Mutating a minibinder against the ribonuclease P protein component

The target is the ribonuclease P protein component from Mycoplasmatota.

Target sequence: MFTKDNTLKKNWEFQKILAKKKQIVDKHLIIYFDESEDFKIGISMPKQFLNAVKRNHFKNQVRAILRKMNDITDSLKISCVLIARKTFFDLEFSIKEQEIRKIFERIKDGKTEKI

Starting binder sequence: QNQLEGIDKAELRADLDATIAGFERDLARVEAGEEPNEDEEDYAWLPIGLEEPPSRADLIEWISILRENERDILAQ

Predicted structure:
């Protein structure tokens, strides 16, 4: 289950992910990722897309979505930074969920298909 | 090989620039000697969930990496 232990905690962890230069870009999201022993995620939401109230709501939505994705959070061994693009914020909740799942599935497929 | 198929590069650049600008603002605040005020939710680093605010050196390095990544992504 997604918990506080699944969040990035140290500044060097965040920097290490960015420095790997491994990313997926799509219409709604950008994700930087690195291999890890456990699933860890940091969520980034650029200030100019949302006011403070909407940023807090967005953060809660993404966390609620991750709590529903135990198949991802329990098995996918990555540390990542998920960045929401401008077009993501106005999506309906169910579509946000589909887009987040889609980007993680692309990471899973890339790891298994390149053996 | 081109992961940007169907992606508007100008819109992508604007989104990447917005992320970088957030950390540039955080850096400017540190360089101005401002003390962190986490209650304002005004910092780009805050939503990530880090236990400590980034140092000046952290922010400089993150911005440098993000700019390099932006150049590489958009060159595709």
């Amino acid at each position: 289950m997604f918990t506080k232990d699944n969040t990035l905690k140290k500044n060097w962890e965040f920097q290490k992910i960015l420095a790997k230069k491994k990313q997926i870009v799509d219409k709604h999201l950008i994700i930087y990722f690195d291999e890890s022993e456990d699933f860890k995620i940091g969520i980034s939401m650029p200030k100019q897309f949302l006011n403070a109230v909407k940023r807090n709501h967005f953060k809660n939505q993404v966390r609620a979505i991750l709590r529903k994705m135990n198949d991802i959070t329990d098995s996918l061994k990555i540390s990542c930074v998920l960045i929401a693009r401008k077009t993501f914020f106005d999506l309906e909740f169910s579509i946000k969920e589909q887009e987040i799942r889609k980007i993680f599935e692309r990471i899973k497929d890339g790891k298994t298909e390149k053996i | 090989q081109n992961q940007l198929e169907g992606i508007d590069k100008a819109e992508l650049r604007a989104d990447l620039d917005a992320t970088i600008a957030g950390f540039e603002r955080d850096l400017a605040r540190v360089e101005a000697g401002e003390e962190p005020n986490e209650d304002e939710e005004d910092y780009a680093w805050l939503p990530i969930g880090l236990e400590e605010p980034p140092s000046r050196a952290d922010l400089i390095e993150w911005i440098s990496i993000l700019r390099e990544n932006e150049r590489d992504i958009l060159a595709q």

All structures here are predicted, and each binding outcome is computed from them rather than measured.

1. The first variant changes binder alanine 18 to glutamine. Ala18, in helix 1, rests against target Pro46 and Gln48. When the mutation is modeled, the complex is essentially unaffected. Glutamine keeps both contacts and adds a hydrogen bond to target Gln48, which may only replace bonds to water. The starting design remains the parent, the best design so far.

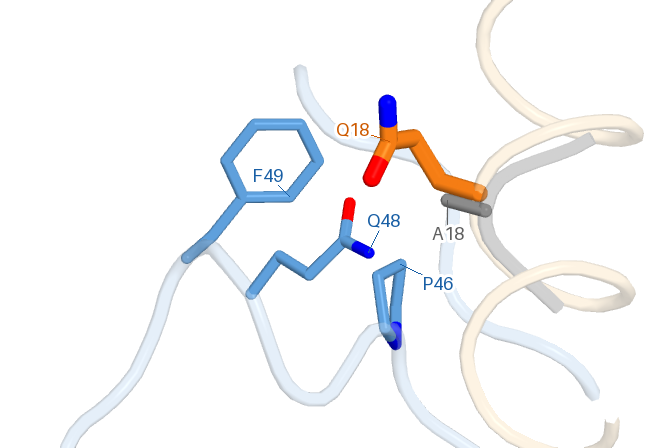
Alanine 18 (old side chain, gray) to glutamine (new, orange), with target Pro46, Gln48 and Phe49 in blue. Throughout, dashed lines are the polar contacts of just the one model drawn; only those that persist from model to model count as bonds in the text.

2. This variant combines leucine 12 to alanine with isoleucine 65 to phenylalanine. Binder Leu12, in helix 1, contacts target Val25, Ile30 and Arg85, while Ile65, in helix 3, meets target Leu18 and Ala19. Grafting both onto the parent greatly loosens its predicted grip, and neither is kept. No reliable bound arrangement emerges. Alanine may leave a cavity or phenylalanine may crowd its neighbors, but their effects cannot be separated.

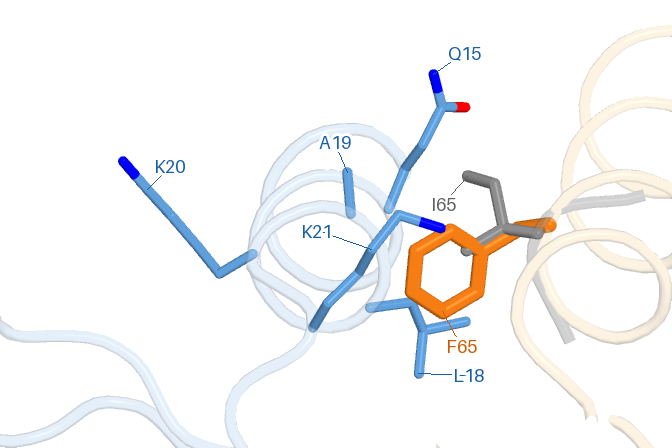
Isoleucine 65 to phenylalanine, overlaid on the parent's pose near target Leu18 and Ala19.

3. Glutamate 52 to histidine alters a binder loop residue that grazes target Asn11. By the model's reckoning, the variant binds about as well as the parent, which is retained. The backbones of binder His52 and Pro47 gain hydrogen bonds to target Asn11 and Lys59, respectively, while binder Leu50 loses target Lys10. Neither new bond uses the histidine side chain, which probably contributes little.

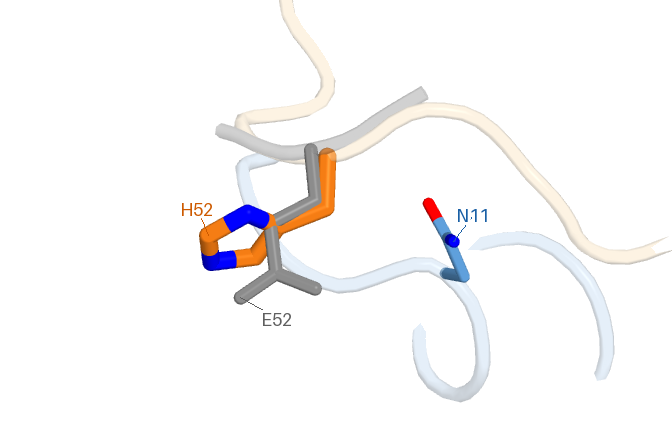
Glutamate 52 to histidine, beside target Asn11.

4. Leucine 50 to glutamine is paired with tryptophan 62 to serine. The binder's loop residue Leu50 lies along target Leu8 through Asn11. Its Trp62, in helix 3, covers target Asn11, Phe14 and Gln15 and hydrogen-bonds to the last. The predicted outcome relative to the parent is a loss, and the pair is dropped. Gln50 only skims the target loop, Ser62 keeps just a hydrogen bond, and binder Glu51 loses its backbone bond to target Lys9. Reduced nonpolar burial at either site could be responsible.

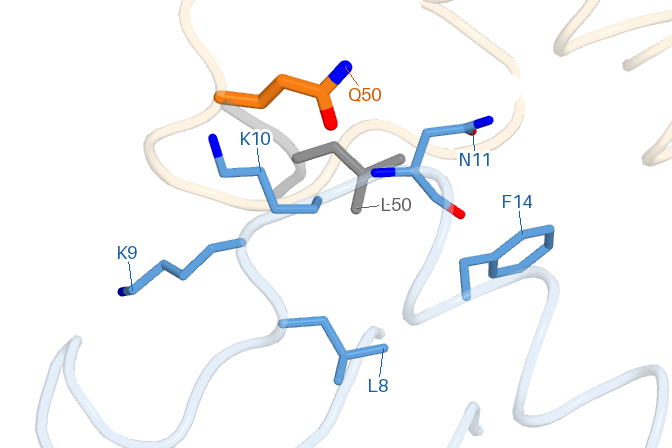
Leucine 50 to glutamine, with target Leu8 through Asn11 and Phe14.

5. Next come aspartate 8 to threonine and aspartate 15 to leucine. Binder Asp8, in a loop, brushes target Arg85, while Asp15, in helix 1, lies against that arginine and forms a salt bridge. Together the mutations greatly weaken predicted binding and are discarded. Thr8 has no lasting contact, Leu15 meets target Ile30, and the binder shifts, losing the bond from its Gln3 to the backbone of target Val25. The salt bridge may help position helix 1, although its removal is not tested alone.

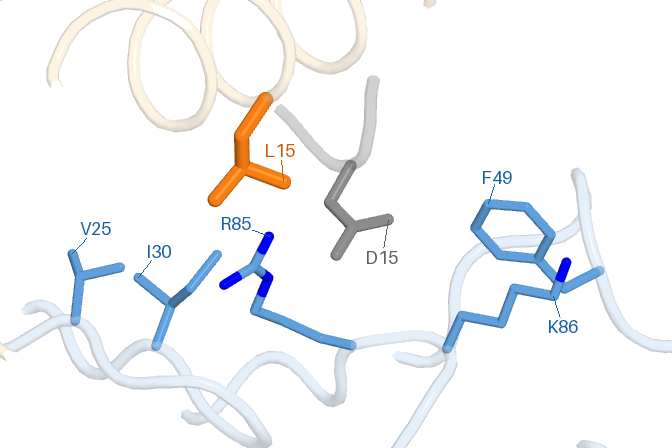
Aspartate 15 to leucine, with target Val25, Ile30 and Arg85.

6. Threonine 19 to phenylalanine changes a helix 1 residue that scarcely reaches target Ser44, Pro46 and Ile83. When this mutation is modeled, the complex is stabilized, and the variant becomes the parent. Phe19 settles against target Ser44 and Ile83, while several contacts elsewhere come and go. The large ring probably fills space over the target's strands that threonine leaves open.

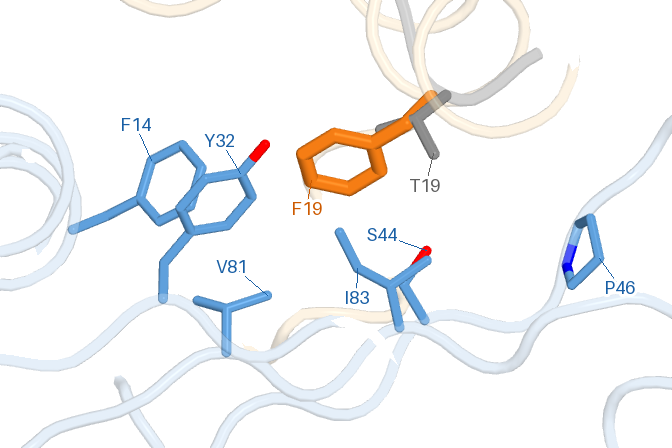
Threonine 19 to phenylalanine, among target Phe14, Tyr32, Ser44 and Ile83.

7. Leucine 16 to glutamine accompanies leucine 66 to alanine. Binder Leu16, in helix 1, touches target Ile30, and Leu66, in helix 3, touches target Leu18 and Tyr32. Adding both leaves the parent's predicted grip about the same, so neither is adopted. Ala66 makes no stable contact, but Gln16 hydrogen-bonds to target Gln23, and binder Asp15 to the backbone of target Lys86. New polar contacts may offset the lost packing.

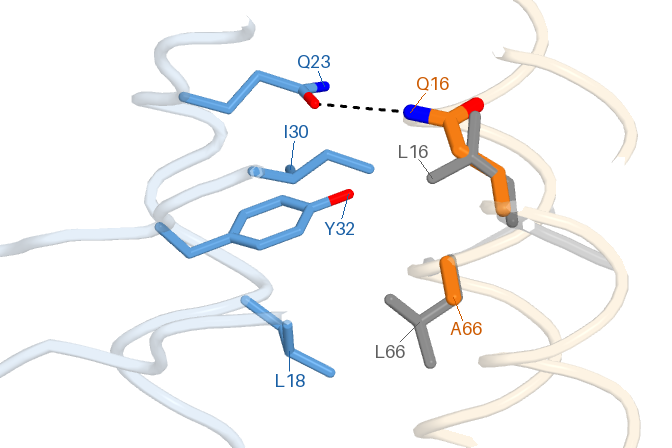
Leucine 16 to glutamine and leucine 66 to alanine, with target Leu18, Gln23, Ile30 and Tyr32.

8. Tryptophan 62 to methionine is made alone. In this parent, Trp62 contacts target Asn11, Phe14, Gln15 and Leu18, with a hydrogen bond to Gln15. The model rates the variant a weaker binder, and the parent stands. Methionine reaches the first three residues but loses Leu18 and the hydrogen bond. A flexible chain probably covers this face of the target helix less well than a flat aromatic ring.

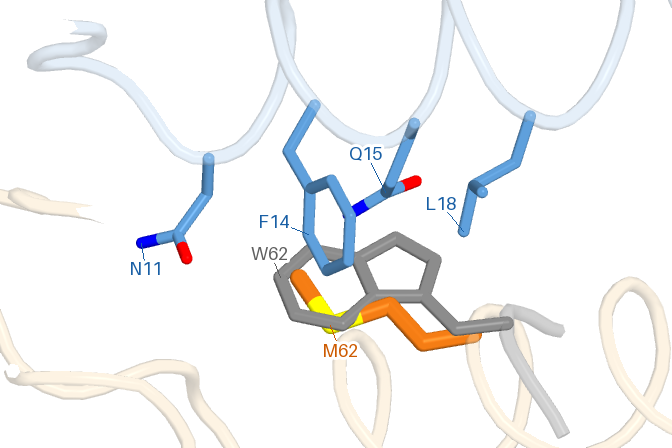
Tryptophan 62 to methionine, against target Asn11, Phe14, Gln15 and Leu18.

9. This variant carries leucine 46 to lysine and isoleucine 65 to leucine. Binder Leu46, in helix 2, has no consistent partner, whereas Ile65 sits on target Leu18 and Ala19. The computed outcome is a gain, and both mutations enter the parent. Lys46 also lacks a partner and Leu65 keeps the same two, but binder Glu61 and Asn69 now lean on target Gln15 and Tyr32, respectively. Leucine may seat helix 3 better than the beta-branched isoleucine, though neither mutation can be credited alone.

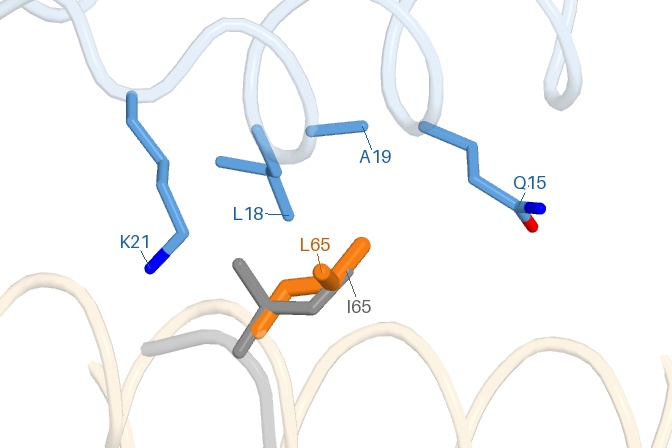
Isoleucine 65 to leucine, near target Gln15, Leu18, Ala19 and Lys21.

10. Glutamate 41 to tyrosine is combined with leucine 50 to glutamine, both in binder loops. The Glu41 backbone hydrogen-bonds to target Lys47, and Leu50 contacts target Leu8 through Asn11 and Phe14. The pair weakens predicted binding and is set aside. Neither new residue holds a contact, and binder Glu51 loses its salt bridge to target Lys10. The overlap with variant 4 suggests that the leucine matters, but both variants carry a second mutation.

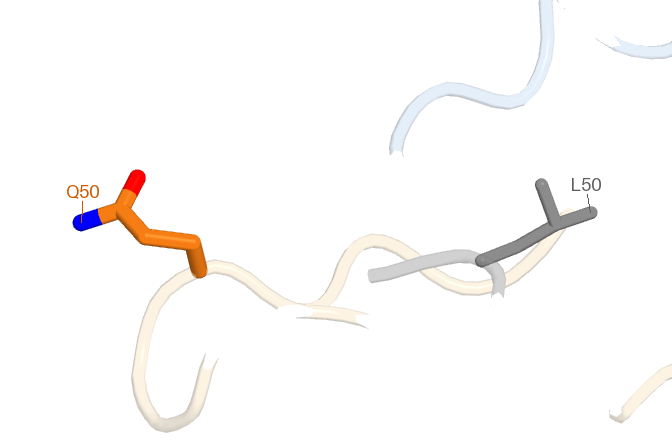
Leucine 50 to glutamine, with the parent overlaid on the new pose and no target residue near enough to draw.

11. Glutamate 41 to arginine comes with glycine 49 to proline. Binder Glu41 bonds through its backbone to target Lys47, and the loop residue Gly49 lightly touches target Leu8 and Lys9. In the model the complex is destabilized, so the parent is kept. Arg41 finds no steady partner, Pro49 makes only glancing contacts, and binder Pro47 loses its backbone bond to target Lys59. Arginine may be repelled by this basic surface, or proline may distort the loop.

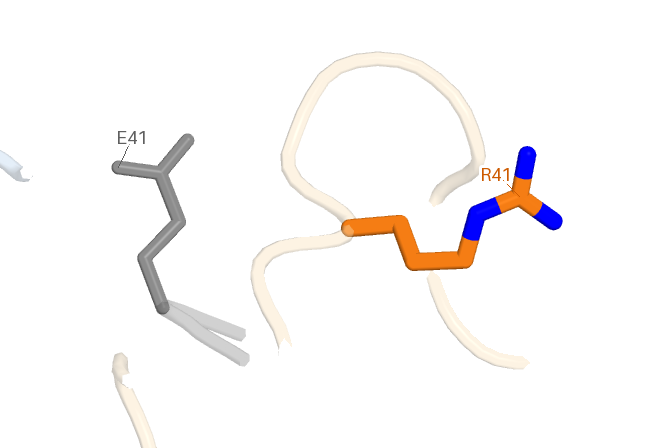
Glutamate 41 to arginine, with the parent overlaid on the new pose and no target residue within drawing range.

12. Proline 47 to glutamine is paired with tryptophan 62 to phenylalanine. Binder Pro47, in helix 2, makes a backbone hydrogen bond to target Lys59, and Trp62 covers target Asn11, Phe14, Gln15 and Leu18. Grafting the pair onto the parent improves its predicted grip, and both are carried forward. Gln47 keeps the backbone bond and adds side-chain bonds to target Arg55 and Lys59. Phe62 touches the same three residues as methionine in variant 8, and binder Phe19 gains target Phe14. The smaller ring may fit well, or replacing proline may supply the benefit.

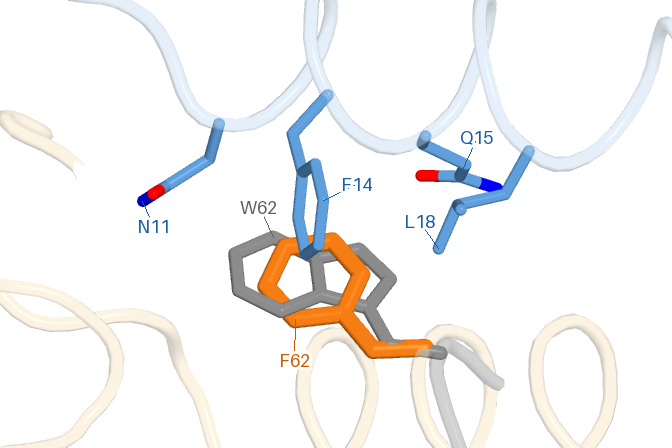
Tryptophan 62 to phenylalanine, against target Asn11, Phe14, Gln15 and Leu18.

13. Glutamate 51 to arginine reverses the charge of a binder loop residue that lies against target Lys9 and pairs with it backbone to backbone. By the model's reckoning, the variant is about as good a binder as the parent, which stays. Arg51 preserves both contacts despite bringing like charges together. This position probably works mainly through its backbone.

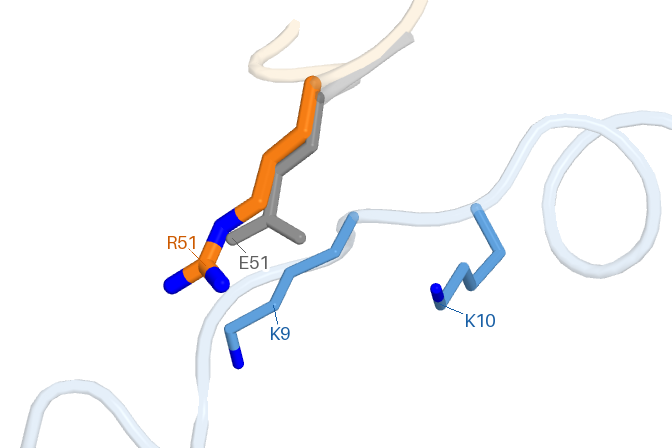
Glutamate 51 to arginine, beside target Lys9 and Lys10.

14. Leucine 4 to valine shortens a side chain in the binder's N-terminal loop that touches target Val25. The predicted outcome is a wash, and leucine is retained. Val4 no longer holds the contact, which seems dispensable, perhaps because binder Ile7, Leu12 and Ile73 also cover that target residue.

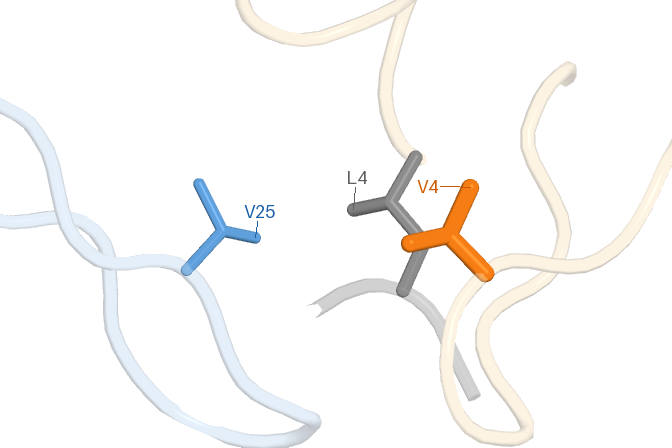
Leucine 4 to valine, beside target Val25.

15. Glutamine 47 to methionine replaces the binder side chain that hydrogen-bonds to target Arg55 and Lys59. The mutation leaves predicted binding much as it is and is not adopted. Met47 lies along target Arg55 and keeps the backbone bond to Lys59. Packing apparently can stand in for the side-chain bonds, so they need not explain the gain in variant 12.

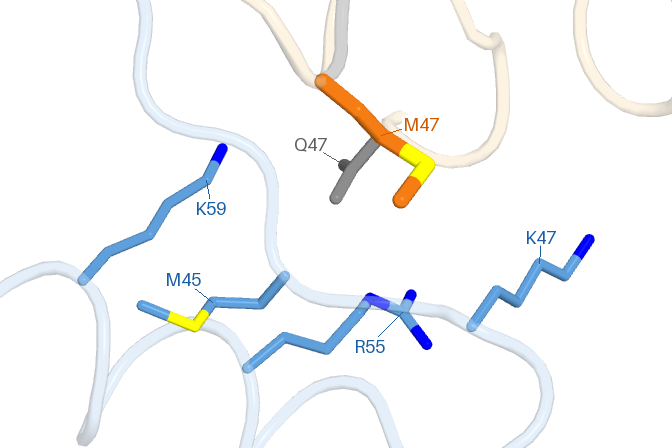
Glutamine 47 to methionine, with target Met45, Lys47, Arg55 and Lys59.

16. Isoleucine 7 to leucine accompanies glutamate 68 to aspartate. Binder Ile7, in a loop, contacts target Val25 and Asp26, and Glu68, in helix 3, forms a salt bridge with target Lys21. When both are modeled, the complex is about as stable as before, and the parent stands. Leu7 additionally reaches target Lys27, while the shorter Asp68 loses the bridge. Either these peripheral contacts count for little or the changes cancel.

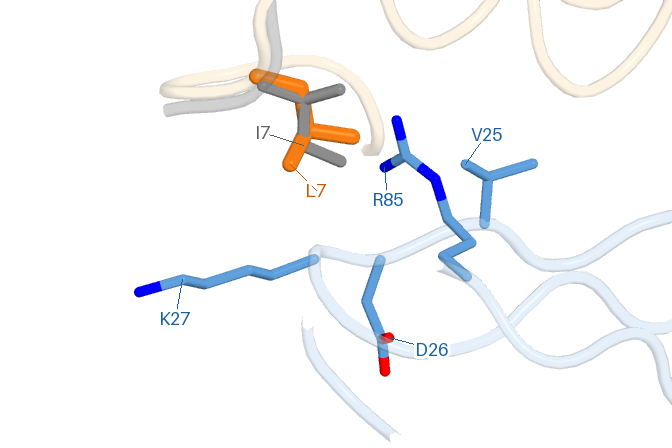
Isoleucine 7 to leucine, with target Val25, Asp26, Lys27 and Arg85.

17. Aspartate 42 to glutamate is joined by asparagine 69 to isoleucine. Binder Asp42, in a loop, forms a salt bridge with target Lys47. Binder Asn69, in helix 3, hydrogen-bonds to target Gln23 and the Leu18 backbone and touches Tyr32. The pair leaves the parent's predicted grip essentially unchanged and is not kept. Glu42 bridges to both target Lys47 and Arg55, while Ile69 trades hydrogen bonds for packing against target Leu18, Lys21 and Tyr32. These exchanges may roughly balance.

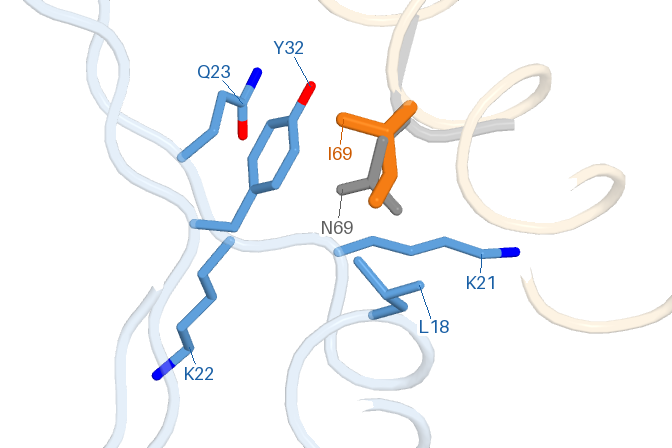
Asparagine 69 to isoleucine, among target Leu18, Lys21, Gln23 and Tyr32.

18. Asparagine 69 to tyrosine is combined with glutamine 76 to histidine. Binder Asn69 contacts target Leu18, Gln23 and Tyr32, and the terminal Gln76 just brushes target Gln23. The model judges the variant a weaker binder than the parent, and it is rejected. Tyr69 hydrogen-bonds to the backbone of target Ile17, Leu18, Lys21 and Lys22, while His76 has no stable partner. However, binder Leu12, Phe19 and Leu65 lose target Arg85, Phe14 and Ala19, respectively. The bulky ring may win local contacts at the expense of the wider fit, though histidine could also contribute.

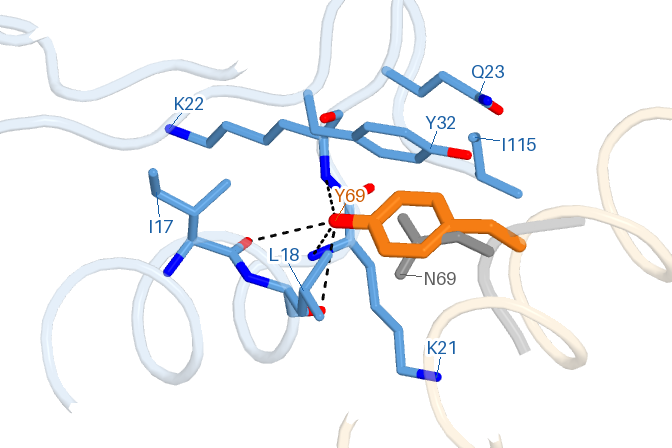
Asparagine 69 to tyrosine, among target Ile17, Leu18, Lys21, Lys22, Gln23 and Tyr32.

The best design overall is variant 12, which has a confidently modeled interface and is predicted to bind far better than the start. It carries threonine 19 to phenylalanine, leucine 46 to lysine, proline 47 to glutamine, tryptophan 62 to phenylalanine and isoleucine 65 to leucine.

Final binder sequence: QNQLEGIDKAELRADLDAFIAGFERDLARVEAGEEPNEDEEDYAWKQIGLEEPPSRADLIEFISLLRENERDILAQ

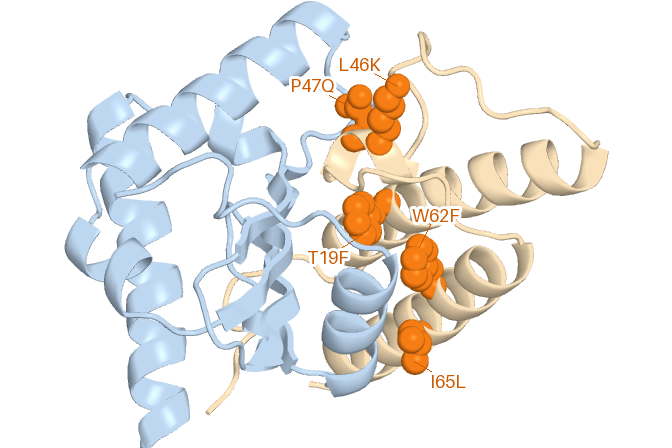
The final complex, with the target pale blue, the binder pale orange and side chains that differ from the start as orange spheres.

The predictions favor a binder that covers target Phe14, Leu18 and the neighboring strands with well-fitted nonpolar side chains. Single mutations support aromatic rings at binder positions 19 and 62. Paired mutations suggest, less firmly, leucine at binder position 12 against target Val25 and Ile30, at 50 along target Leu8 through Asn11, and at 65 against target Leu18 and Ala19.

Around this core, the favored designs keep binder Asp15 opposite target Arg85 and preserve backbone hydrogen bonds from binder positions 47 and 51 to target Lys59 and Lys9. Binder positions 4, 18, 47, 51 and 52 each tolerate a different side chain, and 7, 16, 42, 66 and 68 tolerate changes made in pairs, as does 69 with isoleucine.

The predictions disfavor giving up the ring at binder position 62. With the caution that paired mutations require, they also argue against alanine at 12, losing the acid at 15, glutamine at 50, large rings at 65 or 69, tyrosine or arginine at 41, and proline at 49. Extra hydrogen bonds alone are a poor guide to predicted binding, since they appear in variants that fare better, the same and worse.